Mutating a nanobody against small ribosomal subunit protein bS6

The target is small ribosomal subunit protein bS6 from Candidatus Omnitrophota.

Target sequence: MKKYEAMFIVRPDLKEEDKNAVLKGIKDQVVKHQGTVTQDQVWAERRKLAYDLFPIGGGTRYKEGLYYLVNFDVDPLVVNTLKSAYGLNENILRYIILKIDEKKAA

Starting nanobody, numbered sequentially along the chain: QVQLQESGGGLVQPGGSLRLSCAASGFTLYDRFLRWYRQAPGEEREFVAFIFSPVDYTNYADSVKGRFTISRDNGKNTLYLQMNSLKPEDTAVYFCVAIDWDATASWGQGTQVTVSS

Computed backbone of the complex, before any changes:
Amino acid sequence: MKKYEAMFIVRPDLKEEDKNAVLKGIKDQVVKHQGTVTQDQVWAERRKLAYDLFPIGGGTRYKEGLYYLVNFDVDPLVVNTLKSAYGLNENILRYIILKIDEKKAA
Amino acid sequence: QVQLQESGGGLVQPGGSLRLSCAASGFTLYDRFLRWYRQAPGEEREFVAFIFSPVDYTNYADSVKGRFTISRDNGKNTLYLQMNSLKPEDTAVYFCVAIDWDATASWGQGTQVTVSS
Repeated sequence: MKKYEAMFIVRPDLKEEDKNAVLKGIKDQVVKHQGTVTQDQVWAERRKLAYDLFPIGGGTRYKEGLYYLVNFDVDPLVVNTLKSAYGLNENILRYIILKIDEKKAA
Repeated sequence: QVQLQESGGGLVQPGGSLRLSCAASGFTLYDRFLRWYRQAPGEEREFVAFIFSPVDYTNYADSVKGRFTISRDNGKNTLYLQMNSLKPEDTAVYFCVAIDWDATASWGQGTQVTVSS
């Protein structure tokens, strides 16, 4: 198990119920692959993007997005599987998964 | 070309302050994962501070929390590290890093900080 930090840009125009389902689905993917979600937080409900983003199926161009942070522990071997699942979700406009470096005491 | 240039390092007395700068060229810092790392002689590189520019999410190593502040100025395309209450154990080469959404990392050359007791 290694520690990861992931940031997601989610469609900002979802109804509350649909938004909650997307965020839950993000966490459920981690749990489905024997991982543990250690923290999650919505950092912005609607924040200006550096670039316009399109859903995987095309359609509406988004100039803003919902920023969602998730910290989790998972076997490194499943990270590509998570990326594949997230890349197919039309409600996730962008994502990145970064491994967290080990902390050192001074 | 994508480049990061650190500056602001130097020699300082314990308890003093320094402000490190990291100027970016060839790309914008706004949509990047920005970090400071440091490396003392004979030691492994150590995480210091992190900022995700669009939402100002920050995180700090325990050893610097409360003393160091990471920030950025998107208008100047520059990342900063304000270091206060410096200690001899803060002596290191400090590096800035910008990580793109595809996890590609760009590293600066480093700037030396020496805290002499």

Nothing here is measured: all structures and all effects on binding are computed predictions.

R32Q changes a CDR1 arginine that has no steady contact with the target. Its predicted effect on binding is about null, so the starting design remains the reference, the best design so far. Q32 makes no steady contact either, though the pose shifts and binder Y37 loses its hydrogen bond to target D101. This side chain seems to contribute little.

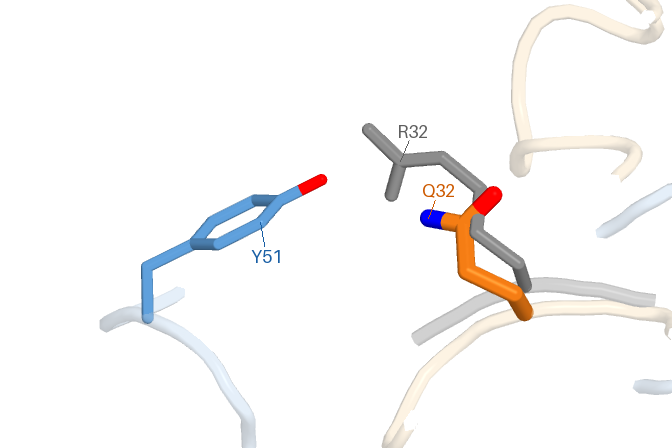
R32Q near target Y51, with the old side chain in gray, the new one in orange and target residues in blue. Here and below, any dashes link polar atoms that lie close in one sampled model; a bond that most other predictions lack is treated as absent in the text.

D31G removes a CDR1 side chain that packs against target A50 and forms a salt bridge with target R94. In silico, affinity should hardly change, and the reference stays. G31 only grazes A50, the bridge is gone, and binder Y37 again loses its bond to target D101. The salt bridge appears dispensable, as ion pairs often are when water competes for both partners.

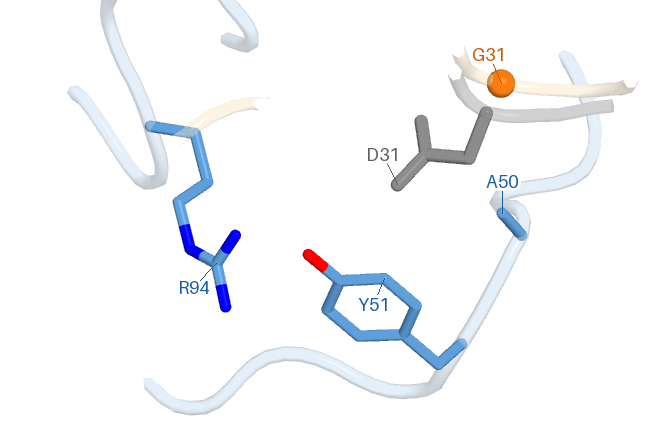
D31G with target A50, Y51 and R94.

F50L shrinks a CDR2 residue whose ring lies against target E5. This variant is predicted to bind more strongly, and it becomes the reference. L50 makes only glancing contact with E5, while binder framework residue E46 gains a salt bridge with target K103. A bulky ring may be a poor neighbor for the glutamate, and removing it may let the binder settle better.

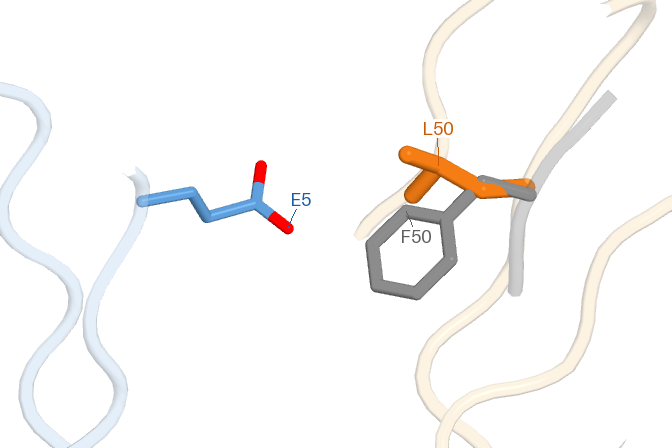
F50L with target E5.

Y57D replaces a CDR2 tyrosine that hydrogen-bonds to target E5 and packs against E5, W43 and L69. With this swap the binder is predicted to end up far weaker, and the mutation is dropped. No reliable pose emerges, so there are no new contacts to read. Aspartate probably fails to cover the nonpolar W43 and L69, and it would put a negative charge beside E5.

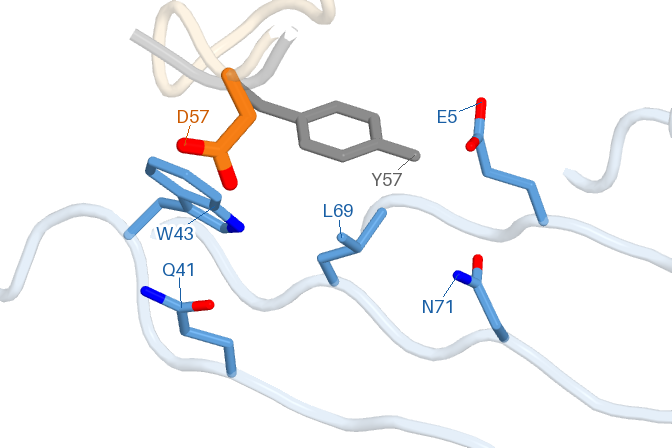
Y57D laid onto the reference pose, with target E5, Q41, W43, L69 and N71.

W101Y alters the CDR3 tryptophan that rests on target M7, I9, R94, Y95 and I96. The computed effect on binding is strongly unfavorable, and W101 stays. The variant cannot be placed on the target with confidence. Tyrosine is still aromatic, but its smaller ring and polar tip likely cannot match the indole across this largely hydrophobic patch on the target's strands.

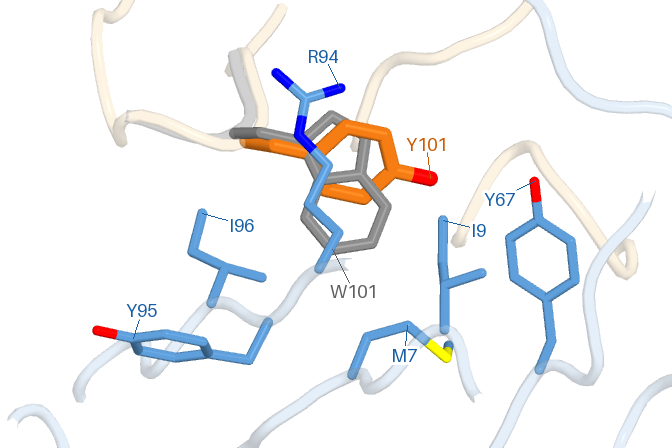
W101Y laid onto the reference pose, with target M7, I9, Y67, R94, Y95 and I96.

V55D puts a charge in CDR2 where valine sits against target W43 and Y67. In silico, it should lower affinity sharply, and it is not kept. Here too the binding mode is uncertain. A carboxylate against these aromatic rings would presumably shed water without finding a good partner in return.

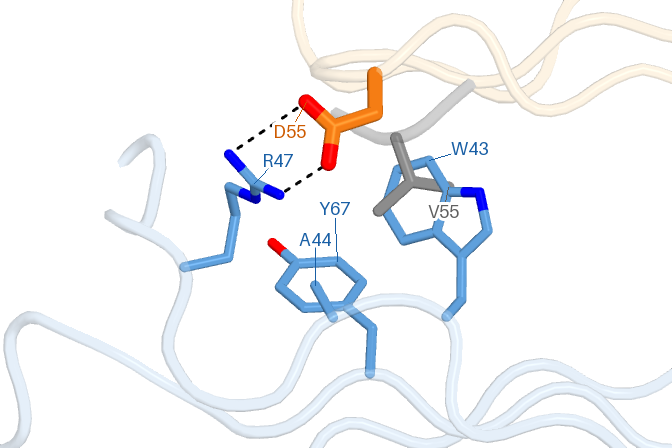
V55D with target W43, A44, R47 and Y67.

A105E lengthens a CDR3 residue that has no steady contact with the target. The variant is expected to bind more strongly and becomes the reference, now carrying F50L and A105E. E105 forms a salt bridge with target K104. Binder Y37 and R45 also pack against that lysine, and R45 makes a backbone-to-backbone hydrogen bond with it. The added charge plausibly draws the target's lysine-rich C-terminal tail onto the framework.

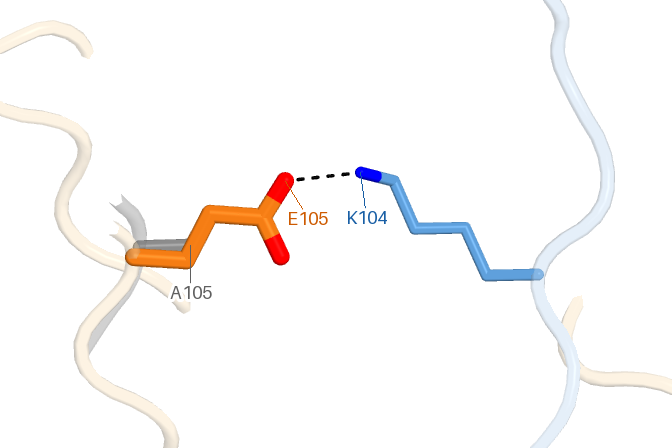
A105E with target K104.

D31K reverses the charge of the CDR1 aspartate that touches target A50 and pairs with target R94. The binder is predicted to come out weaker, so D31 stays. K31 still packs against A50 but has no salt bridge. Binder F47 gains contacts with target I100 and E102, and binder L50 with target E5, while binder P54 loses its packing on target Y67. Since glycine was tolerated here, the cost likely comes from placing a long, positive side chain near R94 rather than from losing the bridge.

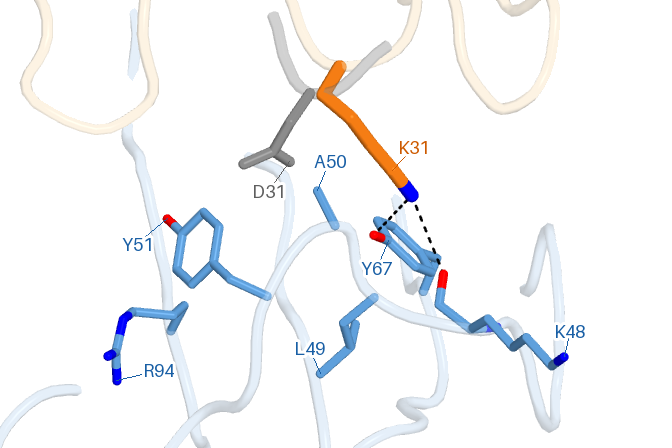
D31K with target K48, L49, A50, Y51, Y67 and R94.

V55L enlarges the CDR2 valine that lies against target W43 and Y67. Its predicted effect on binding is close to nil, and the reference is unchanged. L55 keeps both rings and also reaches target M7. Binder F47 gains packing and a backbone hydrogen bond with target E102, but binder P54 loses contact with Y67. The site seems to accept a larger nonpolar group without rewarding it.

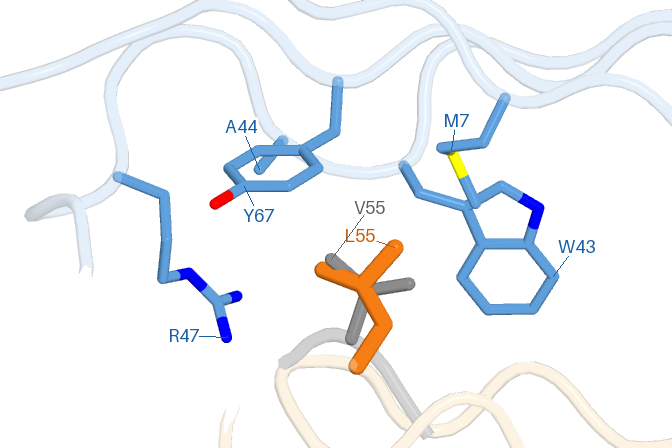
V55L with target M7, W43, A44, R47 and Y67.

F33L replaces the CDR1 ring that packs against target M7, I96 and L98. In silico, affinity should fall steeply, and F33 is retained. L33 holds on to L98 alone, and the salt bridge from binder D31 to target R94 disappears. Given how little that bridge mattered in D31G, the lost packing is the likelier cause: leucine seems too small to span this hydrophobic surface.

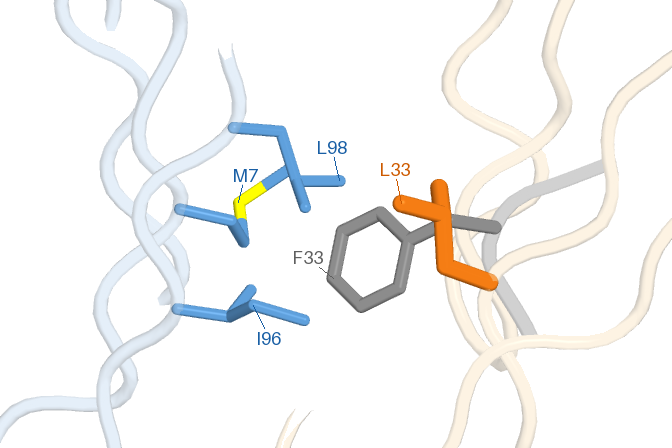
F33L with target M7, I96 and L98.

W101L puts a branched aliphatic side chain in place of the CDR3 indole covering target M7, I9, R94, Y95 and I96. This variant is expected to bind far more weakly than the reference and is set aside. It yields no trustworthy pose. Hydrophobicity alone appears insufficient where tryptophan offers a broad, flat face.

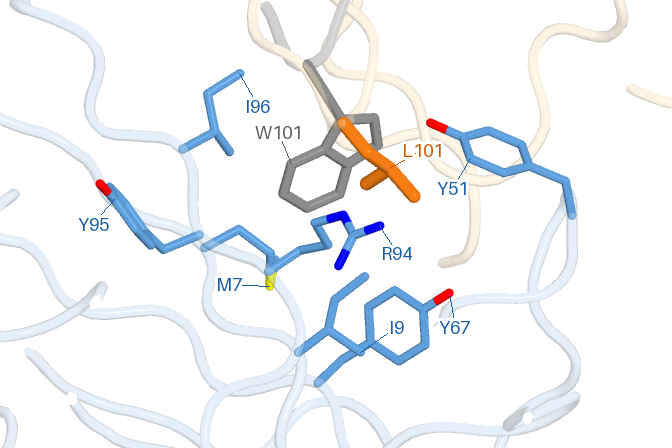
W101L with target M7, I9, Y51, Y67, R94, Y95 and I96.

W101V places a still shorter side chain over the same target patch, from M7 and I9 across to I96. With valine swapped in, the modelled binder ends up far weaker, and the reference stands. Again no pose is convincing. The results for tyrosine, leucine and valine together suggest that the size and shape of tryptophan anchor the complex.

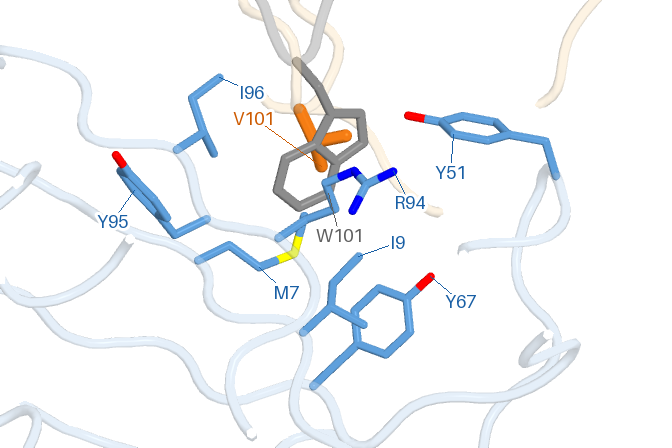
W101V with target M7, I9, Y51, Y67, R94, Y95 and I96.

L50T introduces a small polar residue in CDR2, where leucine only brushes target E5. The predicted effect on binding is strongly favorable, and the reference now carries T50 and E105. T50 both hydrogen-bonds to E5 and packs against it. Binder F33 also closes onto E5, binder R35 onto target L98, and binder E43 forms a salt bridge with target K103. The bridge from binder D31 to target R94 goes, as do the packing of binder Y37 and the backbone bond of binder R45 with target K104. Threonine likely gives the glutamate a polar partner while letting the neighboring side chains draw closer.

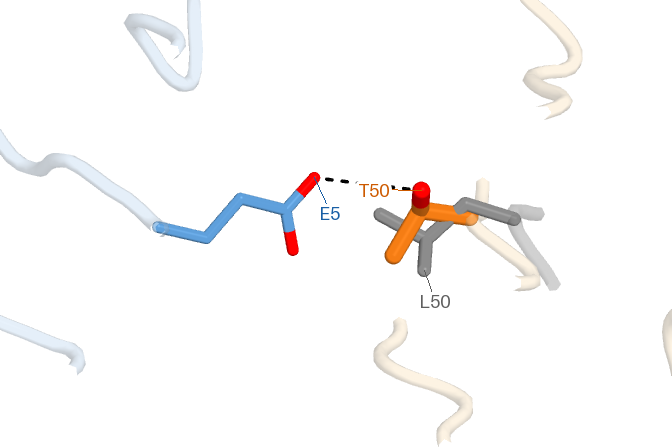
L50T with target E5.

T50S removes the methyl group from the threonine that bonds to and packs against target E5. In silico, it should lower affinity greatly, so T50 stays. S50 keeps the hydrogen bond but not the packing, and binder N59 gains hydrogen bonds to target E5 and N71. Binder F33, R35 and D56 lose their packing on target E5, L98 and W43, respectively. A hydroxyl alone seems insufficient, and the methyl probably fills space and steadies the surrounding fit.

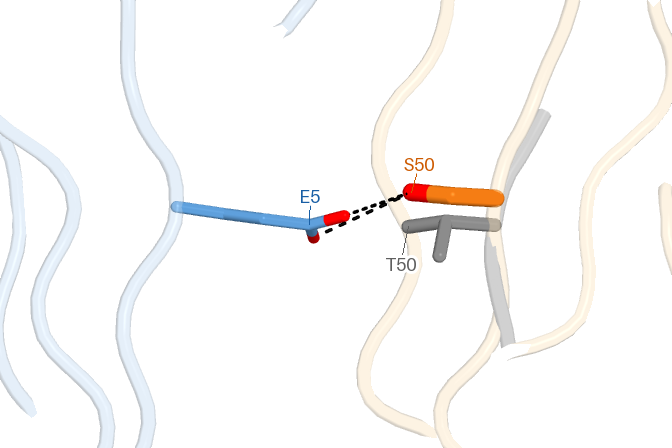
T50S with target E5.

V55M offers a longer, flexible side chain where the CDR2 valine meets target W43 and Y67. The variant is expected to bind on par with the reference, which keeps V55. M55 packs against the same rings. Binder D31 gains a hydrogen bond to Y67 and binder W101 packs against it, while binder P54 loses its backbone hydrogen bond to target R47. As with leucine, being nonpolar appears to matter more here than exact size.

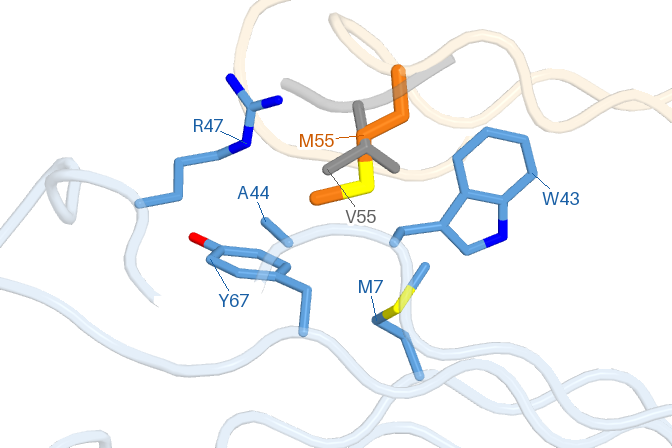
V55M with target M7, W43, A44, R47 and Y67.

T50F restores the starting residue in place of the threonine that bonds to and lies against target E5. The binder is predicted to end up far weaker, and the reversion is discarded. F50 packs against E5 without a hydrogen bond. Binder F33 loses contact with E5, and binder R35 loses both its salt bridge to E5 and its packing on target L98. Binder Y37, R45 and F47 gain contacts with the target's tail at K104 and E102, apparently too little to compensate. The ring probably keeps polar partners away from the glutamate, consistent with the earlier gains from leucine and threonine.

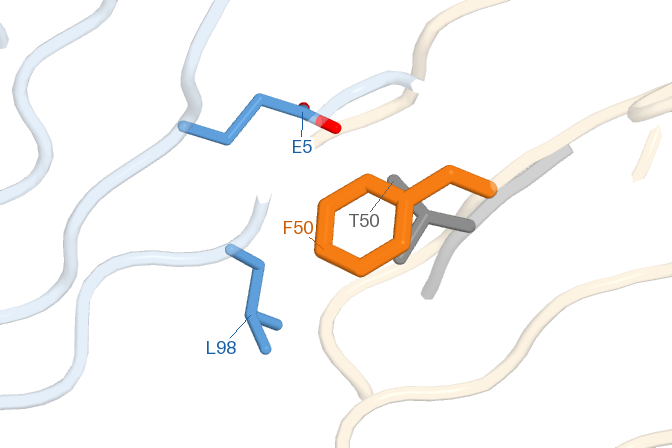
T50F with target E5 and L98.

P54A replaces a CDR2 proline whose backbone hydrogen-bonds to target R47. The computed effect on binding is favorable, and the variant becomes the reference. A54 keeps that bond and packs against target Y67. Binder D31 also packs against Y67 and hydrogen-bonds to it, and binder Y30 regains a hydrogen bond to the backbone of target K48, while binder F47 loses contact with target D101. Removing the proline ring may let CDR2 and the adjacent CDR1 settle around Y67.

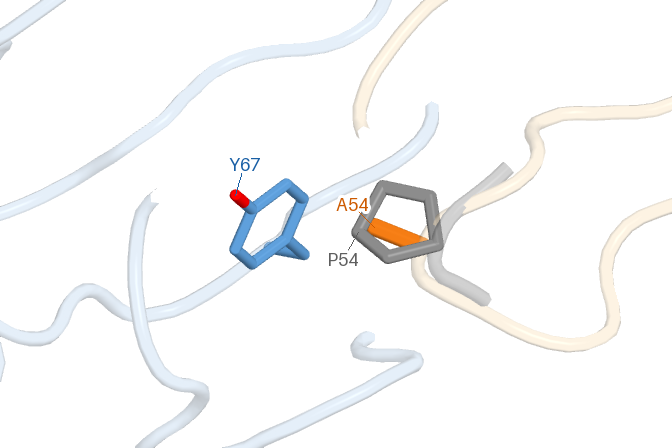
P54A with target Y67.

This variant is the best overall. It differs from the start by F50T, P54A and A105E, has a confidently modelled interface, and is predicted to bind far more strongly.

Final sequence: QVQLQESGGGLVQPGGSLRLSCAASGFTLYDRFLRWYRQAPGEEREFVATIFSAVDYTNYADSVKGRFTISRDNGKNTLYLQMNSLKPEDTAVYFCVAIDWDATESWGQGTQVTVSS

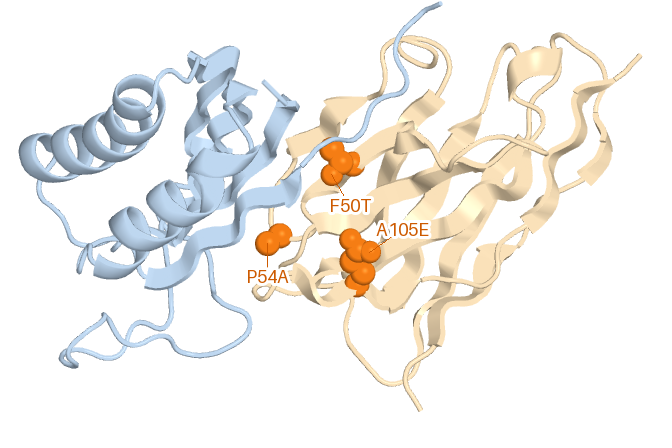
The whole final complex, with the target in pale blue, the binder in pale orange and the side chains that differ from the start as orange spheres.

Against this target, the predictions favor large aromatic side chains over the hydrophobic face of the strands: binder W101 on target M7, I9 and I96, binder F33 on target M7, I96 and L98, and binder Y57 on target W43 and L69. Every replacement tried at these positions is predicted to weaken binding greatly. Target E5 is best served by threonine at binder position 50, which supplies both a hydroxyl and snug packing, with binder R35 and Y57 as further polar partners.

Near target W43 and Y67, the predictions favor a nonpolar residue at binder position 55, where valine, leucine and methionine perform alike, and alanine over proline at position 54. Acidic binder residues appear to suit the lysines of the target's tail. E43 and E46 pair with target K103, and E105 brings a predicted gain when introduced, though it has no steady contact in the final model. The changes to avoid are smaller side chains at binder positions 33 and 101, aspartate at 55 or 57, lysine at 31, and either phenylalanine or serine in place of T50.